Designing an antibody against a Campylobacter XRE family transcriptional regulator

The target, whose residues carry no prefix: MQSFKWQISKRLKQAMRERDIDNLTLVRRTDELYSRSHPGHDEDMRAEVYTVLDEYAPNVDIEIFDLVCKILDVKIELGKDA

The starting antibody Fv, with heavy (H:) and light (L:) chains each numbered sequentially: VH: EVQLVESGGGLVQPGGSLRLSCAASGYIYSSDQIHWVRQAPGKGLEWIGGIQLGDGQTIFSPKFKGRFTISADTSKNTAYLQMNSLRAEDTAVYYCARDRGTGIFYYWGQGTLVTVSS VL: DIQMTQSPSSLSASVGDRVTITCRASSSSFPGSVHWYQQKPGKAPKLLIYSAQYLKSGVPSRFSGSRSGTDFTLTISSLQPEDFATYYCQQYSSGITFGQGTKVEIK

In silico complex, binder last:
């Protein structure tokens, strides 16, 4: 059985194809949003974005994960009876 | 860019204590983690533990829990490694490294040498 | 904890050689990935490859990484003089562990 992270990463890559967004564009848009709440930010977030997209990377920067989901309009909801 | 500088290494007798510092420069986020990794002479890398700067939560290798503690002072962008009951096998270069929760150590300090001998 | 076993422990190679280093997780159910570091004598490690396959910015394209199940591979397609170093793999799951290292020496 593939992990939740694996399934979410596959869905995010599908959303990128649907919206015609490539990796570098996603990184750029993530950096832009991240910089709004982190005004001293001067690092590119490529590795953080790529680990969100990588189905075999179970550990992520959770803030970057949230931003990627927002950019790609992918909504994740928690079930009540999990 | 983020830079990390370790300090506080030196010569100490067995049974002694030592506190290492890892001072970060550049912009450090509250979600950032500072990790300690050591390397005995001629040996490989060994992870000790880490701390998330914003909330002080720590994680330790089971080998080091109890003798070593990790703390941080976010007003100084500094993490600390407190080492107690030191033994000869604790002789090593001690590095600090930065992680953003991914397990990826992008930035490393230069290391500080701790020598435990009589 | 997941242990990472590197193979070989050392190798001798000439400039221009293709070099392959492997890193194997102790559990076939290992859920994570590995990162690769290069270390030269007297220096701190530096990141080469993260999440098995992605090059850190500035790392030459002769370095590559791949995975097959829980076996991870670092390849240097044409060894250069500056590549003689010790290489470590590193995993992060419930904790962090490094492989024992692979020393690449000049033949």

All structures here are computed, and every verdict on binding is a prediction drawn from them, not a measurement.

Would H:Tyr27→Gly + H:Ile104→Thr + L:Ser93→Gly strengthen the grip on the target? H:Tyr27 rests on Gly40, while H:Ile104 grazes Thr51 and L:Ser93 grazes Asn59. No, predicted binding is far weaker. No reliable pose emerges, so contacts cannot explain why. The starting antibody remains the template, the running best that only an improvement replaces.

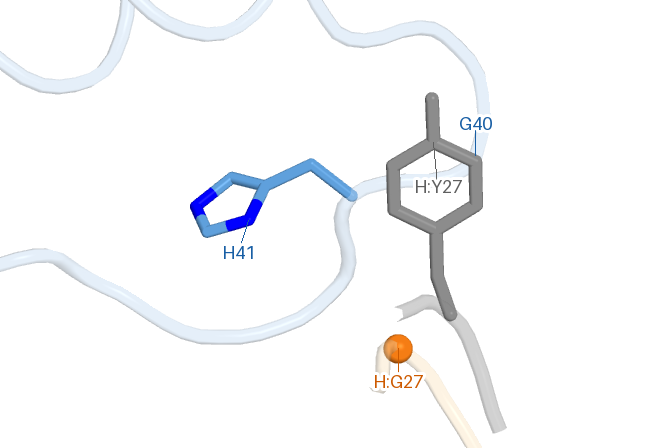
H:Tyr27→Gly near Gly40 and His41, with the old side chain gray, the new one orange and target residues blue. Here and below, any dashes link polar atoms that lie close in one sampled model; some don't hold up in repeat predictions, and the text doesn't count them.

Is binding preserved with H:Tyr106→Gln + L:Pro31→Asn? The tyrosine packs against Ala47 and hydrogen-bonds to Glu48; the proline skims Tyr56 and Pro58. It is predicted to improve, making this the template. Glutamine keeps the Glu48 bond, asparagine skims Tyr56, and L:Ser51 gains a bond to Asp54. A polar group may suffice beside Glu48, though either change could be responsible.

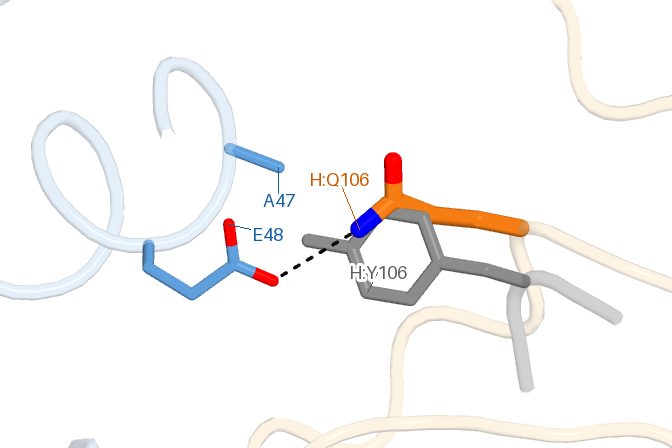
H:Tyr106→Gln with Ala47 and Glu48.

Is complex formation favored by H:Arg98→Pro + H:Gln106→Tyr? The arginine forms a salt bridge with Glu43, and the glutamine bonds to Glu48. The model disfavors it. Proline makes no lasting contact, and tyrosine meets Ala47 without bonding to Glu48. Losing both links to acidic residues probably hurts.

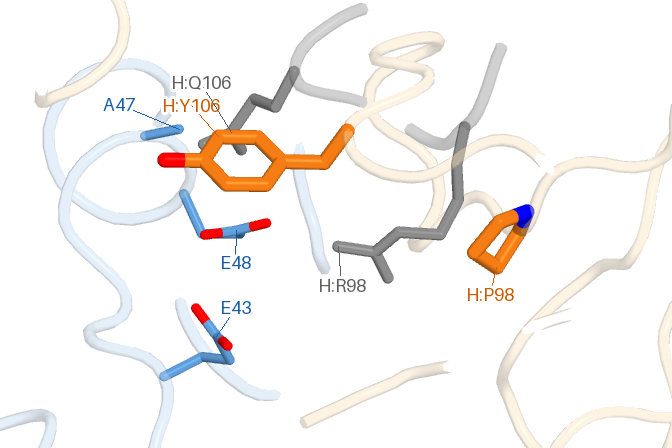
H:Gln106→Tyr + H:Arg98→Pro with Glu43, Ala47 and Glu48.

Would H:Tyr27→Arg + L:Gly32→Glu + L:Tyr92→Arg tighten the hold? H:Tyr27 lies against His38, Gly40 and His41, L:Gly32 brushes Tyr56, and L:Tyr92 touches Pro58 and bonds to Asn59. No, the predicted hold loosens. H:Arg27 bonds to the Pro39 backbone but leaves both histidines, L:Glu32 reaches Pro58, and L:Arg92 merely packs against Asn59. Lost ring packing is one possible cause.

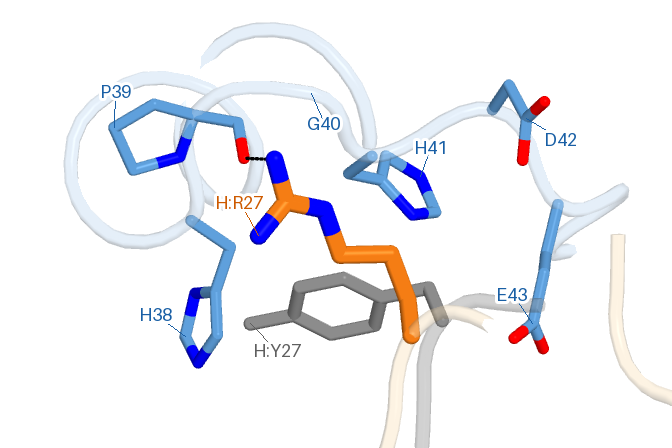
H:Tyr27→Arg beside the target loop from His38 to Glu43.

Does binding survive H:Tyr27→Leu + L:Tyr50→Pro? The first tyrosine covers the same histidine loop; the second sits against the target's Ala47 and Tyr50. Modeled binding is reduced. Leucine reaches only His41, proline only the target's Tyr50, and H:Gln106 loses its Glu48 bond. Smaller nonpolar residues seem to cover these surfaces less well.

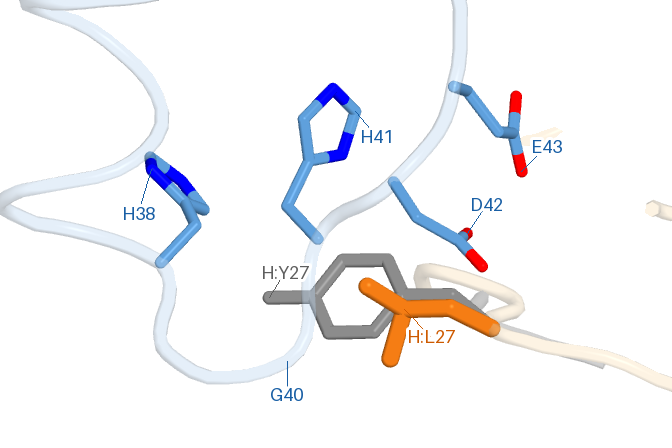
H:Tyr27→Leu with His38, Gly40 and His41.

Does H:Ser31→Asn + H:Gly101→Asn + L:Ser93→Tyr favor the complex? H:Ser31 bonds to Asp61, while H:Gly101 and L:Ser93 lightly touch Asn59 and Pro58, respectively. Yes, the prediction improves, and all three enter the template. H:Asn31 keeps the Asp61 bond, L:Tyr93 finds no stable partner, and H:Asn101 bonds to the Val60 backbone through both side chain and backbone. These new bonds are a plausible source of the gain, though not tested alone.

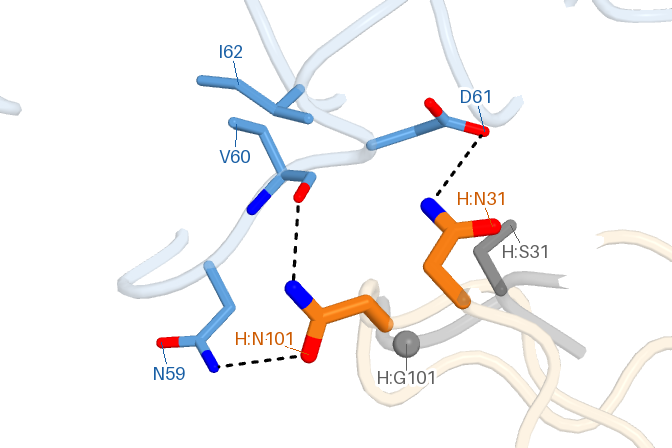
H:Gly101→Asn + H:Ser31→Asn beside the target stretch from Asn59 to Ile62.

Would H:Tyr29→Asn + H:Asn101→Asp give a firmer grip? The tyrosine packs against Tyr34 and His38 and bonds to His41; the asparagine holds the Val60 backbone. No, a weaker one is predicted. H:Asn29 bonds only to Tyr34, and H:Asp101 keeps just the backbone-to-backbone link. Aspartate cannot donate asparagine's side-chain bond, which may compound the loss of the ring.

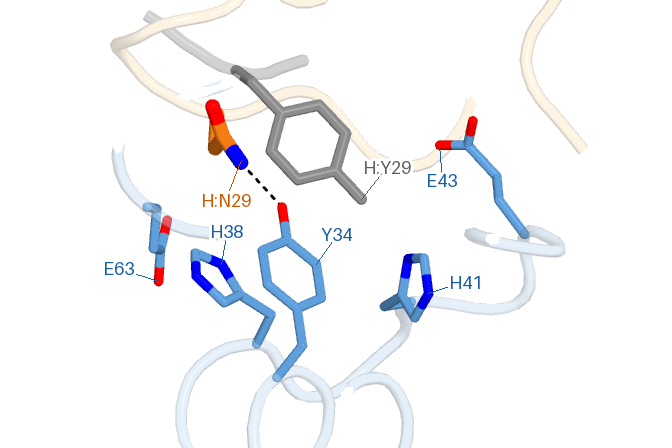
H:Tyr29→Asn with Tyr34, His38 and His41.

Is binding maintained with H:Asp32→Ala? This aspartate has no lasting contact with the target. It is maintained and, in the model, improved, so alanine joins the template. Alanine makes no contact either, and H:Asn101 even loses its backbone-to-backbone bond. The contacts do not explain the gain; removing a negative charge near an acidic surface might.

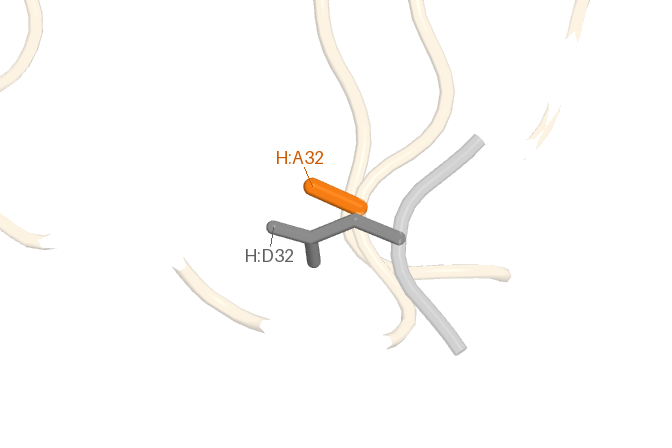
H:Asp32→Ala, with no target residue close enough to draw.

Is the complex favored or disfavored by L:Ser51→Arg? The serine nestles against Asp54 and bonds to it. The prediction is unfavorable. Arginine forms a salt bridge with Asp54 and touches Thr51 and Ala57, but L:Tyr92 lets go of Asn59. The long side chain may shift its neighbors, so an added salt bridge need not pay off.

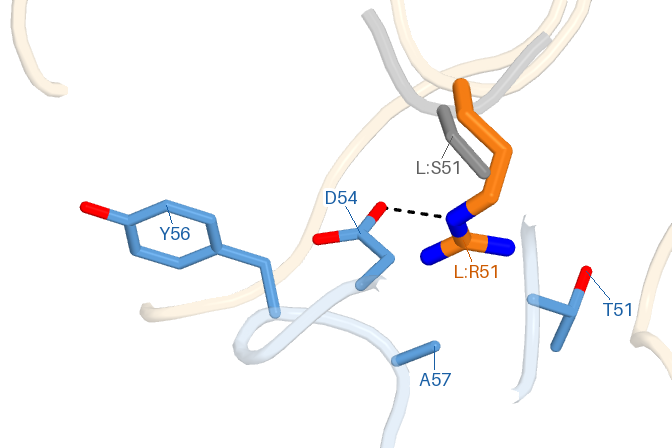
L:Ser51→Arg with Thr51, Asp54, Tyr56 and Ala57.

Would H:Asn31→Thr + L:Tyr54→Ile strengthen binding? The asparagine bonds to Asp61, and the tyrosine leans on the target's Tyr50. Yes, stronger binding is predicted, and both are carried forward. Isoleucine keeps that contact, while threonine retains the bond and packs against Asp61 and Glu63. H:Ser30 now bonds to Glu63, and H:Tyr29 to the Glu43 backbone. Threonine may seat this loop better, although its effect cannot be separated from isoleucine's.

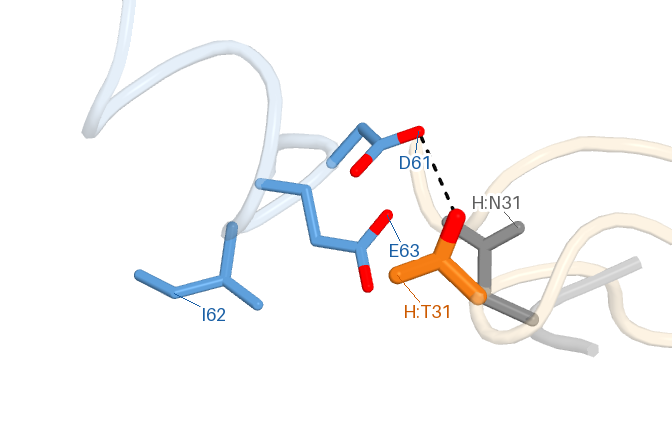
H:Asn31→Thr with Asp61, Ile62 and Glu63.

Does binding hold up with L:Tyr92→Ser? The tyrosine packs against Asn59 and bonds to it. Yes, predicted binding is essentially preserved, and the template keeps tyrosine. Serine only brushes Pro58 and Asn59, but L:Tyr93 settles against Pro58, perhaps compensating.

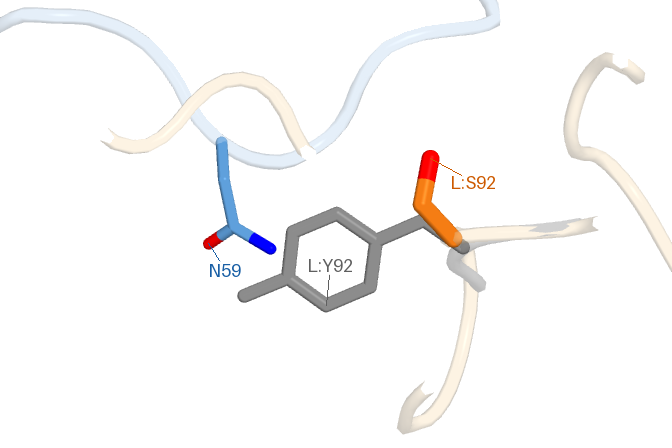
L:Tyr92→Ser with Asn59.

Does H:Asn101→Lys + L:Ser51→Leu help or hinder complex formation? The asparagine bonds to the Val60 backbone, and the serine to Asp54. Neither, by prediction, so the template stands. Lysine lies against Asp61, leucine packs against the target's Tyr50, Thr51 and Asp54, and H:Arg100 loses its salt bridge to Asp61. New packing may offset the lost polar links.

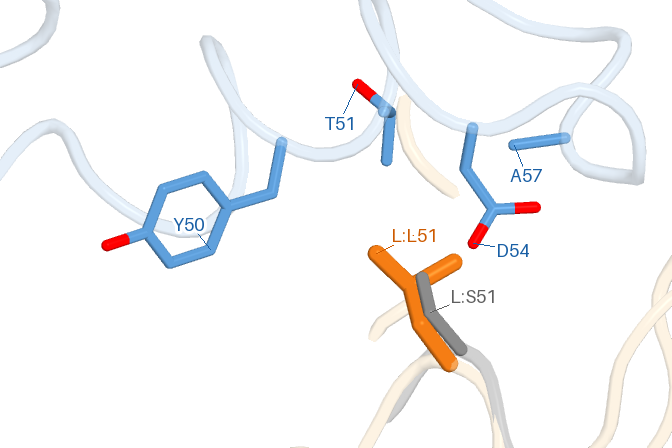
L:Ser51→Leu with the target's Tyr50, Thr51, Asp54 and Ala57.

Would H:Tyr29→Arg improve the grip? The tyrosine packs among Tyr34, His41 and Glu43, bonding to His41 and the backbone of Asp42 and Glu43. No, the computed grip weakens. Arginine bonds to Tyr34 and His38 and pairs with Glu63, but H:Ser30 and H:Thr31 lose their bonds to Glu63 and Asp61. As the asparagine variant hinted, tyrosine's ring and hydroxyl seem particularly suited here.

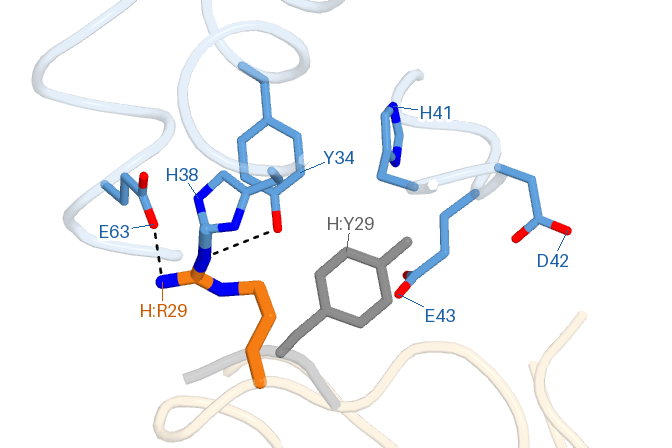
H:Tyr29→Arg with Tyr34, His38, His41, Glu43 and Glu63.

Is binding retained with H:Tyr107→Glu? The ring rests against Glu43. No, it is expected to fall. The new carboxylate lies close to that of Glu43, and H:Arg100 swaps its Asp61 salt bridge for ones with Glu43 and Glu48. Repulsion in place of packing is the likely cause.

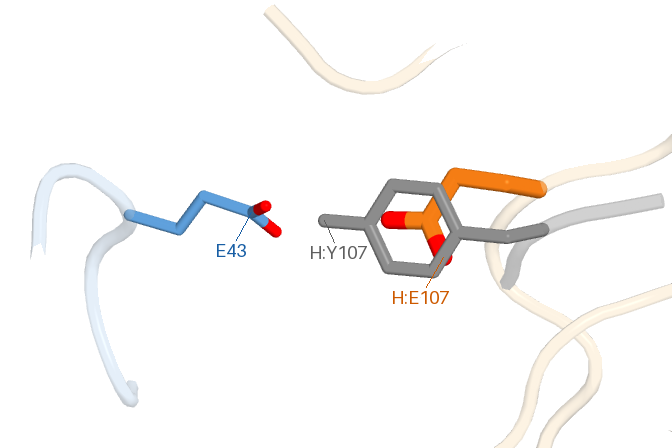
H:Tyr107→Glu with Glu43.

Is association favored by H:Thr102→Tyr + L:Asn31→Gly + L:Ser51→Val? The threonine fits against Glu48 and Thr51, the asparagine touches Tyr56, and the serine bonds to Asp54. It is strongly disfavored in the model. Tyrosine only grazes Asn59, glycine scarcely reaches Tyr56, and valine touches Asp54 without bonding. The ring may be too bulky for threonine's place, though all three changes give up something.

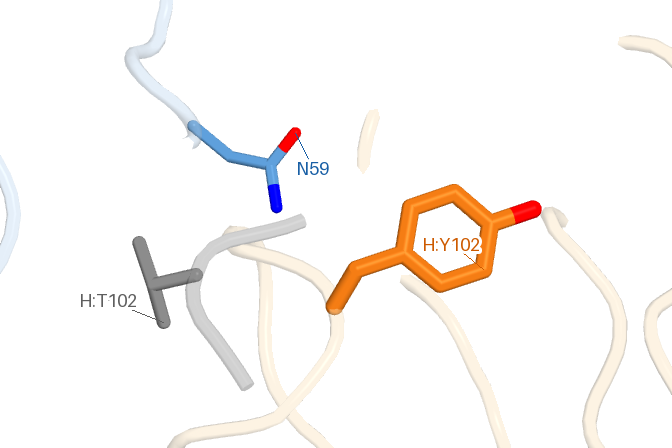
H:Thr102→Tyr with Asn59, the old binder laid onto the new pose.

Would H:Tyr27→Lys + L:Tyr50→Asp make the antibody hold tighter? These rings cover the histidine loop and the target's Ala47 and Tyr50, respectively. No, predicted binding drops sharply. The model finds no dependable pose, so one can only suspect that charged side chains are poor substitutes on these packing surfaces.

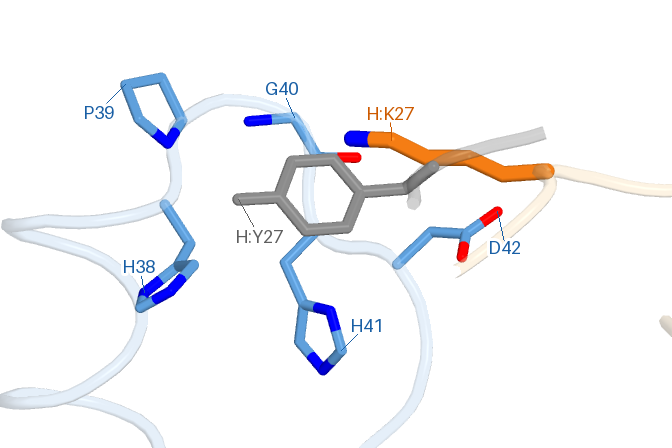
H:Tyr27→Lys beside the target loop from His38 to Asp42.

Is binding kept with H:Tyr27→Gln + H:Asn101→Tyr? The tyrosine spans His38, Gly40 and His41, and the asparagine bonds to the Val60 backbone. No, a large loss is predicted. Glutamine just skims Gly40 and His41, the new tyrosine skims Asn59 and Val60, and H:Tyr29 loses His41. Two footholds apparently loosen together.

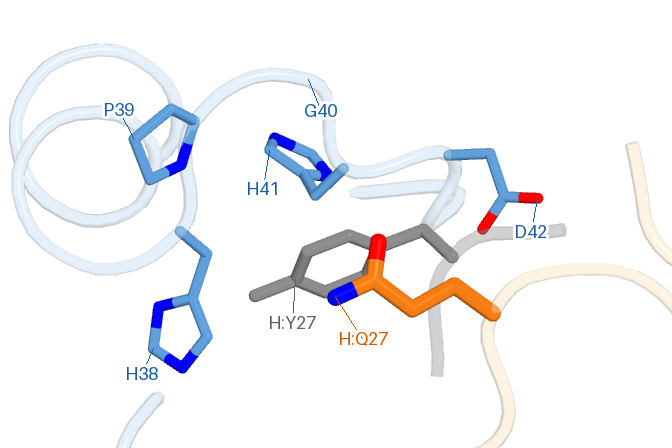
H:Tyr27→Gln beside the target loop from His38 to Asp42.

The best design is therefore the template completed by H:Asn31→Thr + L:Tyr54→Ile. Relative to the start, it carries H:Ser31→Thr + H:Asp32→Ala + H:Gly101→Asn + H:Tyr106→Gln + L:Pro31→Asn + L:Tyr54→Ile + L:Ser93→Tyr, and its predicted binding is far better, with a confidently modeled interface.

Its sequence: VH: EVQLVESGGGLVQPGGSLRLSCAASGYIYSTAQIHWVRQAPGKGLEWIGGIQLGDGQTIFSPKFKGRFTISADTSKNTAYLQMNSLRAEDTAVYYCARDRNTGIFQYWGQGTLVTVSS VL: DIQMTQSPSSLSASVGDRVTITCRASSSSFNGSVHWYQQKPGKAPKLLIYSAQILKSGVPSRFSGSRSGTDFTLTISSLQPEDFATYYCQQYYSGITFGQGTKVEIK

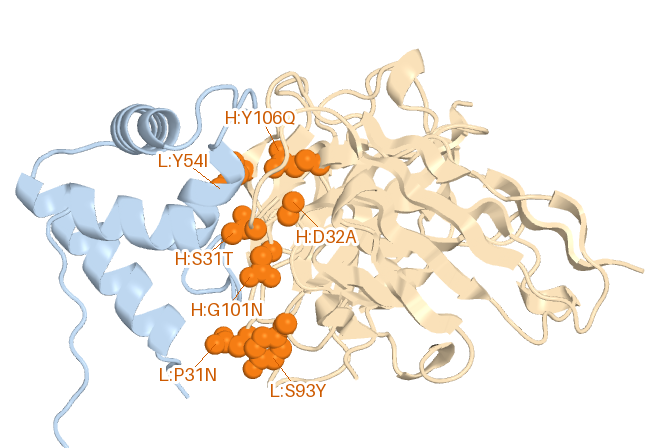
The final complex, with the target pale blue, the binder pale orange and side chains that differ from the start as orange spheres.

What does this target want from a binder? The predictions favor tyrosines at H:27 and H:29, against Tyr34 and the loop from His38 to Glu43, at H:107 against Glu43, and at L:50 against the target's Ala47 and Tyr50. Every design replacing one fares worse, although H:27 and L:50 are never changed alone.

Around the acidic residues, the favored design keeps H:Arg98 paired with Glu43 and H:Arg100 with Asp61. It otherwise uses neutral polar side chains: H:Ser30 for Glu63, H:Thr31 for Asp61, H:Asn101 for the Val60 backbone, H:Thr102 and H:Gln106 for Glu48, and L:Ser51 for Asp54. L:92 tolerates serine, and H:101 and L:51 accept lysine and leucine together.

The predictions argue against acidic residues at H:32 and H:107, against arginine at H:29 or L:51 despite the salt bridges it makes, and, less certainly, against bulky rings at H:101 and H:102.